Mutating a minibinder against a bacterial DUF4920 domain-containing protein

The target is a bacterial DUF4920 domain-containing protein: MSHNVSKICSLTTLVSLSALLSLSASGDTRYGDLVSSAETIRIGSLLNEPDRFVDKLVKIEGLVDDVCPMKGCWVDVLESQSRDVIRFKVQDDVVIFPVEAKGQQIIAEGFLRKYNMTKAQTIRRLHHLADEKGENFDEATVTGPTVFYQIEGIAAVVR

Our starting minibinder is: MKLIPYDPSNVIFSDFDMEFFYSLIQADDYKDKVSEYYTEEEAKLLNEIYDKSGGNQVAGIVADREGKEFLVIYDKKTKEYEFYEVIEE

Structure prediction before any mutation:
Amino acid sequence: MSHNVSKICSLTTLVSLSALLSLSASGDTRYGDLVSSAETIRIGSLLNEPDRFVDKLVKIEGLVDDVCPMKGCWVDVLESQSRDVIRFKVQDDVVIFPVEAKGQQIIAEGFLRKYNMTKAQTIRRLHHLADEKGENFDEATVTGPTVFYQIEGIAAVVR
Amino acid sequence: MKLIPYDPSNVIFSDFDMEFFYSLIQADDYKDKVSEYYTEEEAKLLNEIYDKSGGNQVAGIVADREGKEFLVIYDKKTKEYEFYEVIEE
């Protein structure tokens, strides 16, 4: 009689374990649109020949290396093996990345944009970025015009 | 200097420049912000536009993806943006 009760308790334990596994699977935070089924491109491959991808939809993955401290409107995405980094920027007030996203996994999708900046524009941008981080900026480190690439984001998932 | 009206509809401007310009529209300290972000020569132009309008026209400079700079003016009464190419004479 008591042996059959023990078998029933074992079944209940299996159901409880399944429920725990279901609860632990919830960790993704979605930002913006749904991330498409498009093939992921490595950040290193993207940055090796970036002009091929300018104004095209790209999907990347990596670690959140930094988050905009003011408005949360951008993250820097790091491919840890290559150490390549690219900025993923969203429209103000549409998506806000929390500072806690730093160090988490991200899948991000958007359009690759190319910016050609004069020396003066480069100084202006780098000074602004340093101010956001509370860092000093030495203008003498800028020697001339620069080019930077950034993703205009439409969708992301942070884990 | 000559200002030529420009249709911005097919242009992607620097998001840093546009964000800063939006902050100028709402600023209590327009001239301080302008002097921090722009060169002395640029700030002089922007302040002149602002002052001549009695603070009604908020002016800024925004670059496109090729580094070409445009004057942008927001009129607080009409709530409209006007973009201009700046031509040196």

Every structure here is a computed model, and every effect on binding is predicted from such models rather than measured.

1. We begin with E19D, in the binder's first helix, and it is predicted to bind far better than the start. Glu19 forms a salt bridge with the target's Lys89, and Asp19 keeps it, while elsewhere binder Glu42 loses its bridge to target Arg124. Aspartate is shorter and less flexible, so it may hold the lysine more easily, although the contacts alone don't explain so large a gain. This mutant becomes the current lead.

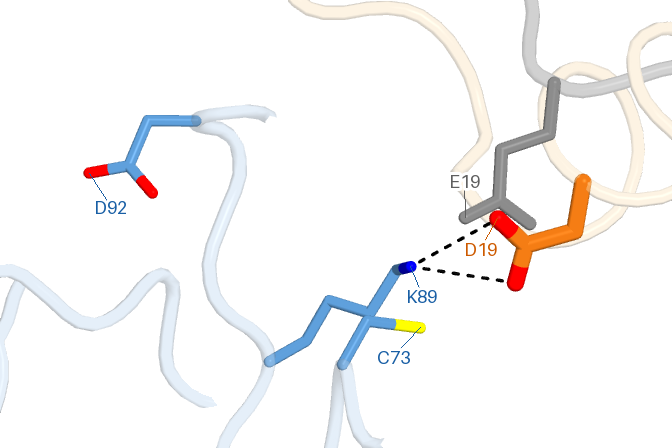
The E19D mutation, with the old side chain in gray, the new one in orange, and target residues Cys73, Lys89 and Asp92 in blue. These views use one predicted model apiece and draw its polar contacts as dashes; some don't hold up in repeat predictions, and the text doesn't count them.

2. On top of that we try F20Y, E36K and E69D, and predicted binding is essentially unchanged. In the binder's first helix, Tyr20 gains a contact with target His128. In its second, Lys36 removes an acid from beside target Asp131 and just grazes target His127. In its third strand, Asp69 keeps the glutamate's hydrogen bond to target Gln121 and salt bridge to target Arg124. These changes look reasonable, yet together they bring no advantage, so we keep the current lead.

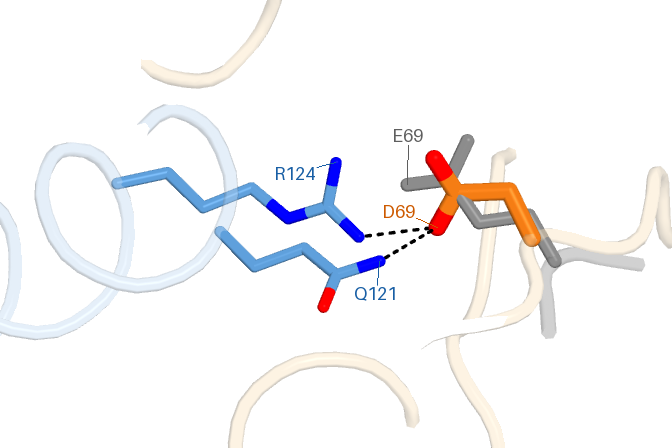
The E69D mutation, shown with Gln121 and Arg124 of the target.

3. Now take G54N, E66D and E69D, a combination that comes out ahead in the prediction. Binder loop position 54 has no lasting contact either way, and loop residue 66 trades a hydrogen bond to target Asn116 for a glancing touch. Binder Asp69 again holds target Gln121 and Arg124, while binder Glu42 regains Arg124 and binder Ala63 settles against Gln121. The previous mutant makes those same gains without benefit, so we can't credit any one contact or mutation. All three mutations join E19D in the current lead.

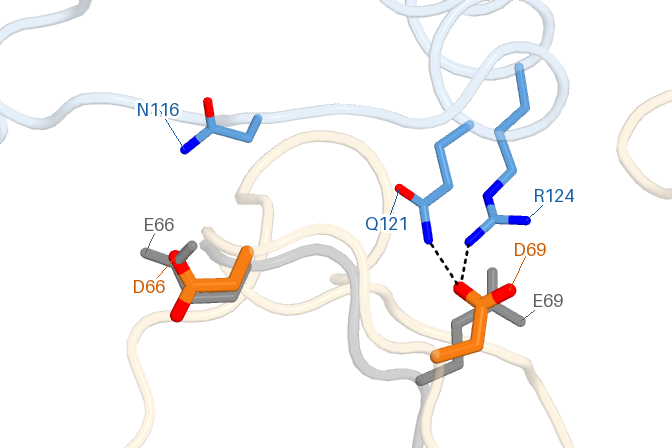
The E69D and E66D mutations, with target residues Asn116, Gln121 and Arg124.

4. With F13V, in the loop before the binder's first helix, predicted binding stays about the same. Phe13 only brushes the target's Tyr115, and valine makes no persistent contact. The ring therefore seems dispensable, but the mutation is not carried forward.

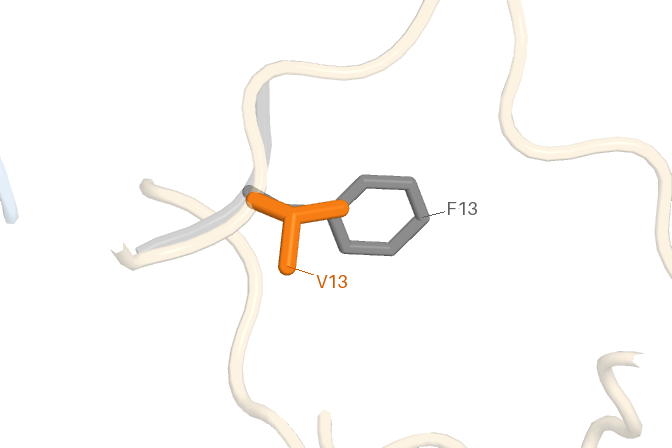
The F13V mutation, with no target residue near enough to draw.

5. The mutant carrying F20L, Y37Q and G67Y is predicted to bind far worse. Binder Gly67, in the third strand, hydrogen-bonds through its backbone to target Asn116 and Gln121. Tyrosine there lies against target Tyr115 and Asn116 and makes new hydrogen bonds, but the backbone-to-backbone pairing disappears. Binder residue 37 leaves target Arg124 for His127 and Asp131, while binder Leu20 meets target Arg124 and His128. The whole binder shifts, and its Asp15 and Asp19 lose their salt bridges to target Lys89. The new contacts apparently come at the expense of more useful ones, though we can't say which mutation is responsible.

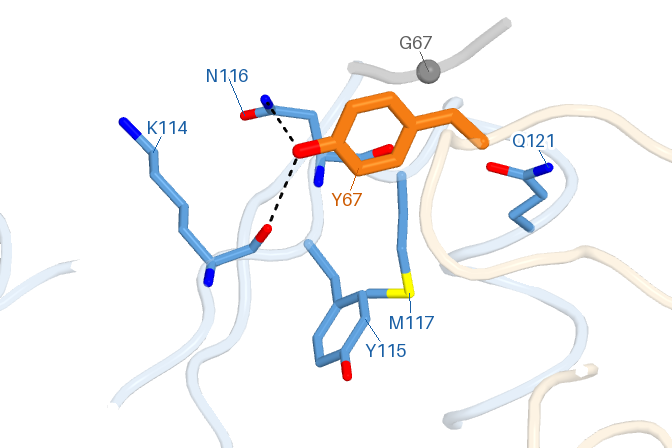
The G67Y mutation among target residues Lys114, Tyr115, Asn116, Met117 and Gln121.

6. Next is D69H, which is computed to be strongly unfavorable. In the current lead, Asp69 ties the third strand to the target's Gln121 and Arg124. With histidine, the binder can no longer be placed reliably on the target. Both glutamate and aspartate make these contacts, so the likely problem is replacing a negative charge with a bulkier, mostly neutral ring beside the arginine.

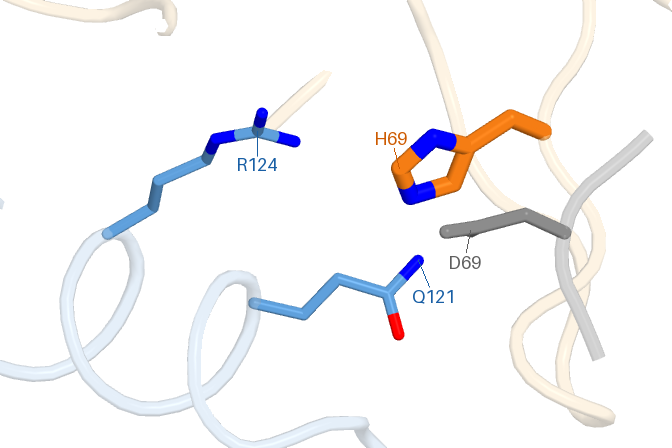
The D69H mutation beside the target's Gln121 and Arg124.

7. When we combine F16Y, Y37Q and R65D, predicted binding is sharply reduced. In the current lead, Phe16 nestles among target Arg125, His128, Leu129 and Phe148, and binder Tyr37 rests on target Arg124. Binder Arg65, in a loop, forms a salt bridge with target Asp55. The mutant has no dependable modelled position, so we have no new contacts to read. Adding a hydroxyl, removing a ring and reversing a charge could each contribute.

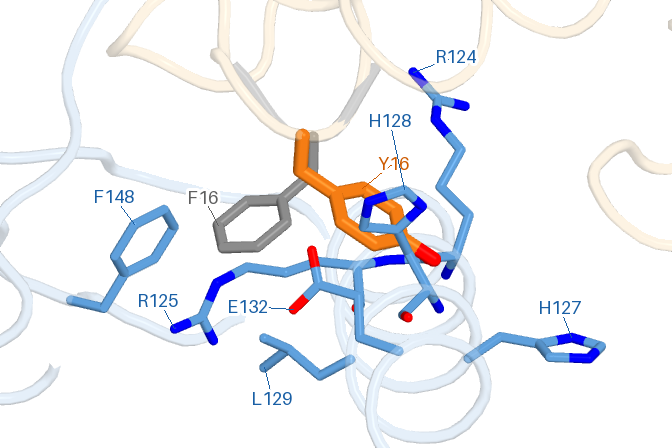
The F16Y mutation, overlaid on the earlier design's pose, with target residues including Arg125, His128, Leu129 and Phe148.

8. Together, I12Y, R65I and D66L are predicted to impair binding severely. All sit in binder loops: Ile12 lies against target Arg113 and Tyr115, Arg65 engages target Asp55 and the strand from Lys114 to Asn116, and Asp66 skims target Asn116. Again, no trustworthy arrangement of the complex emerges. Isoleucine cannot replace arginine's salt bridge, and tyrosine may be too large at position 12, but this mutant doesn't separate those possibilities.

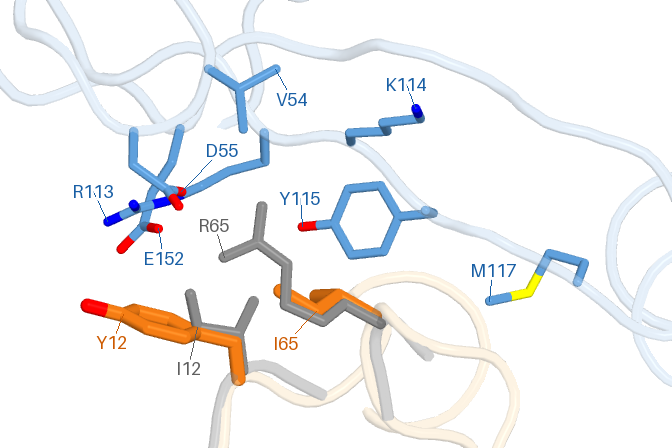
The R65I and I12Y mutations, overlaid on the earlier design's pose, with target residues including Asp55, Arg113, Lys114 and Tyr115.

9. The combination of S14E, D15L and Y37A comes out far behind in the prediction. Asp15, in the binder's first helix, makes a salt bridge to target Lys89 and a hydrogen bond to target Gln150, and leucine keeps neither. Binder Glu14 brings a negative charge near target Glu152, while binder Ala37 still touches target Arg124. The binder slides, moving its Phe13 onto target Lys89, Val90 and Gln91. Lost attraction and added repulsion are plausible causes, as is the missing tyrosine ring.

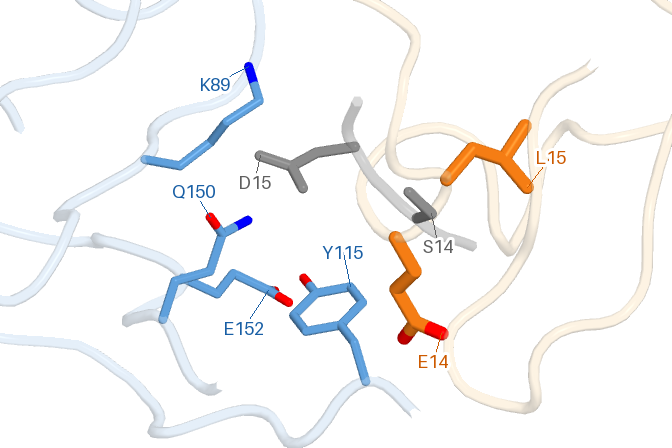
The D15L and S14E mutations, with target residues Lys89, Tyr115, Gln150 and Glu152.

10. In the binder's second strand, I61L makes no appreciable difference to predicted binding. Either isomer only just reaches the target's Arg124, which suggests that this peripheral site tolerates a modest change in shape. Binder Arg65 loses its hydrogen bond to the backbone of target Lys114, apparently at little cost. The current lead stands.

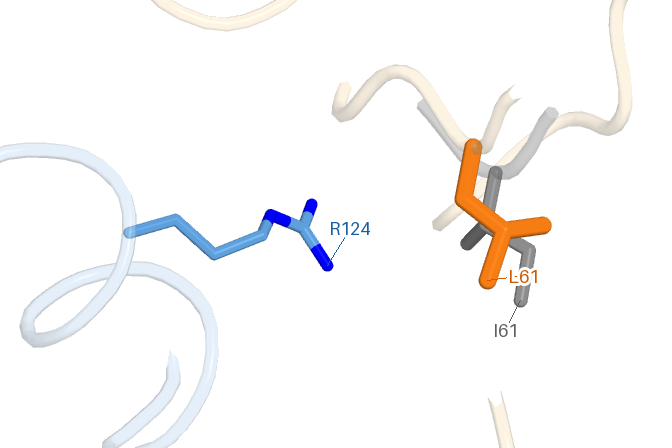
The I61L mutation near the target's Arg124.

11. What about F16E? It is predicted to bind worse. Glutamate still lies against the target's Arg125, His128 and Leu129, and even adds a salt bridge to Arg125. But the contact with target Phe148 goes, as does the bridge between binder Asp15 and target Lys89. We can infer that this partly hydrophobic patch favors a broad nonpolar ring over an extra charge pair.

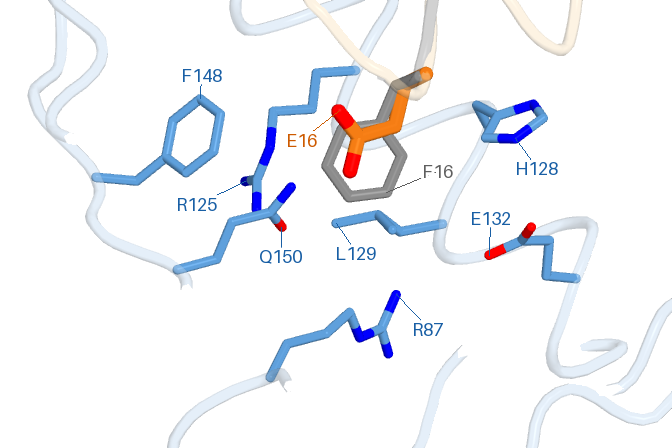
The F16E mutation, with target residues including Arg125, His128, Leu129, Glu132 and Phe148.

12. On its own, R65D is computed to be highly unfavorable. Binder Arg65 pairs with target Asp55, leans on target Tyr115, and hydrogen-bonds to the target backbone at Lys114 and Asn116. With aspartate, the binder's placement becomes uncertain. You might expect an acid to suit the nearby target Arg113, but it probably repels Asp55 and is too short to cover Tyr115. This mutation could be enough to explain mutant 7, though that doesn't clear the other mutations there.

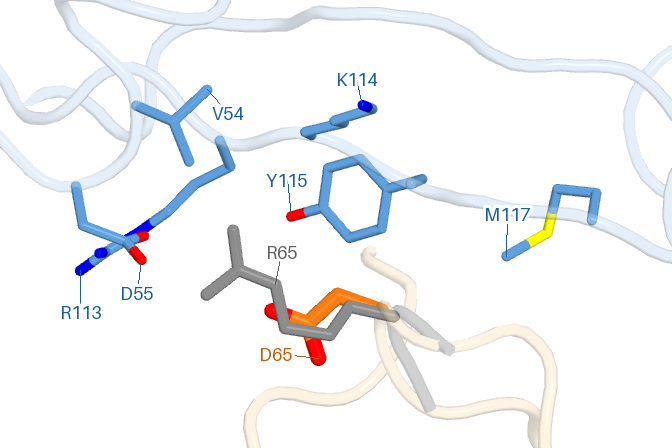
The R65D mutation, overlaid on the earlier design's pose, with target residues including Asp55, Arg113 and Tyr115.

13. With Y37D, in the binder's second helix, predicted binding is greatly reduced. Where tyrosine rests on target Arg124, aspartate lies against target His128 and close to the negative charge of target Asp131. Farther away, binder Asp15 and Asp19 lose their bridges to target Lys89, and Asp15 turns to target Arg87. Local repulsion and lost packing seem to unsettle the wider interface.

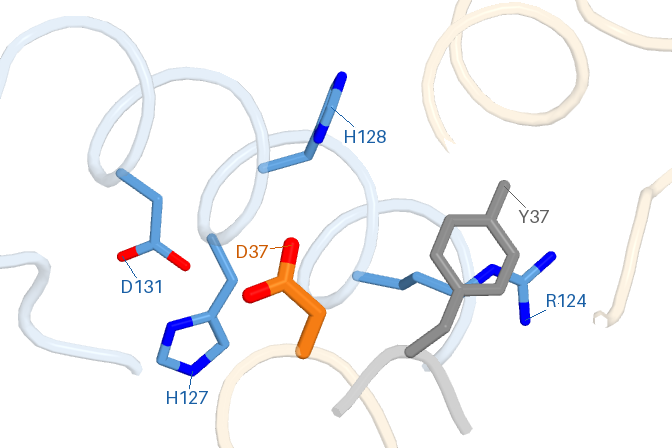
The Y37D mutation, with target residues Arg124, His127, His128 and Asp131.

14. At the same position, Y37F is predicted to impair binding. Only the hydroxyl is removed, yet the ring exchanges target Arg124 for His128, and binder Glu36 ends up near the like-charged target Asp131. The hydroxyl may help position the ring, although no hydrogen bond from it to the target is seen. We keep Tyr37.

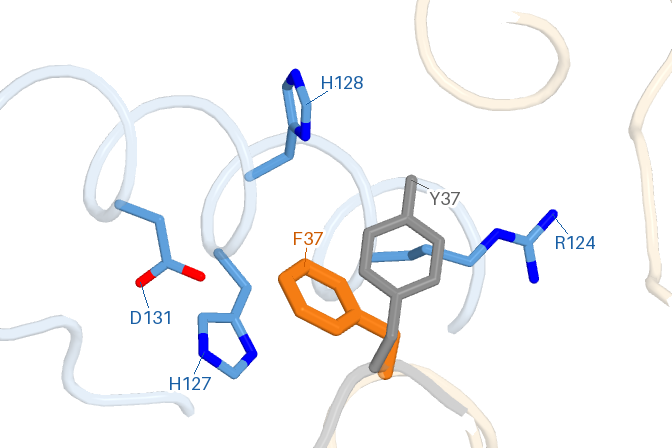
The Y37F mutation alongside the target's Arg124, His127, His128 and Asp131.

15. Back in the loop before the first helix, F13I is predicted to improve binding. The binder gives up Phe13's faint contact with target Tyr115, and isoleucine finds no regular partner. The same is true of valine, which leaves the prediction unchanged, so the contacts don't explain this gain. Perhaps isoleucine better supports the loop's shape. This mutant becomes the current lead.

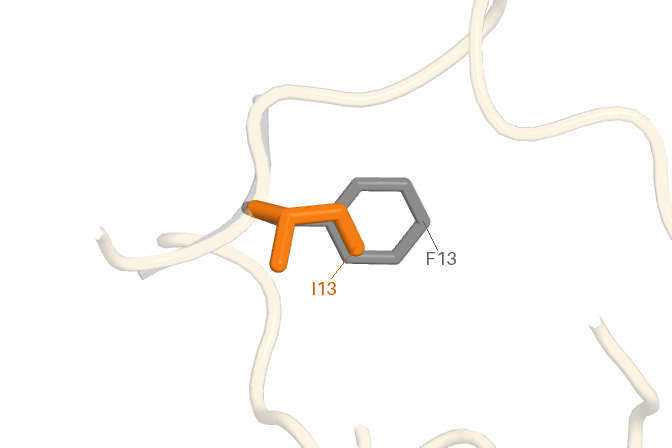
The F13I mutation, with no target residue close enough to be shown.

The best design overall carries F13I, E19D, G54N, E66D and E69D. Its interface is modelled with confidence, and it is predicted to bind far better than the start. Its sequence is: MKLIPYDPSNVIISDFDMDFFYSLIQADDYKDKVSEYYTEEEAKLLNEIYDKSNGNQVAGIVADRDGKDFLVIYDKKTKEYEFYEVIEE

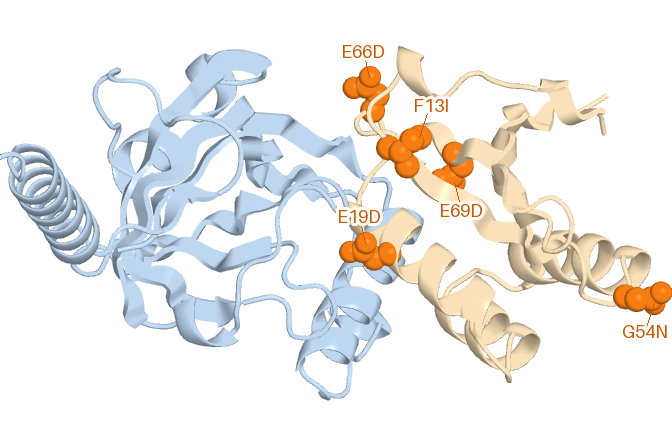
The whole final complex, with the target in pale blue, the binder in pale orange, and side chains that differ from the start as orange spheres.

So what does this target want? The predictions favor acids at binder positions 15 and 19, facing target Lys89, with aspartate preferred over glutamate at 19. They favor another acid at binder position 69, facing target Gln121 and Arg124, and arginine at 65 to reach target Asp55 and Tyr115. Against the target's helix, they favor phenylalanine at binder position 16 and tyrosine at 37. Binder Ile13 helps without a direct contact. Binder Ile12 and Gly67 look worth keeping along the target's strand, although they, like Asp15, are changed only in combinations.

The changes to avoid, by these predictions, are reversing the charge at binder position 65, putting histidine at 69, replacing the ring at 16 or 37 with an acid, and even removing the hydroxyl at 37. A new contact counts for little if the established ones are disturbed.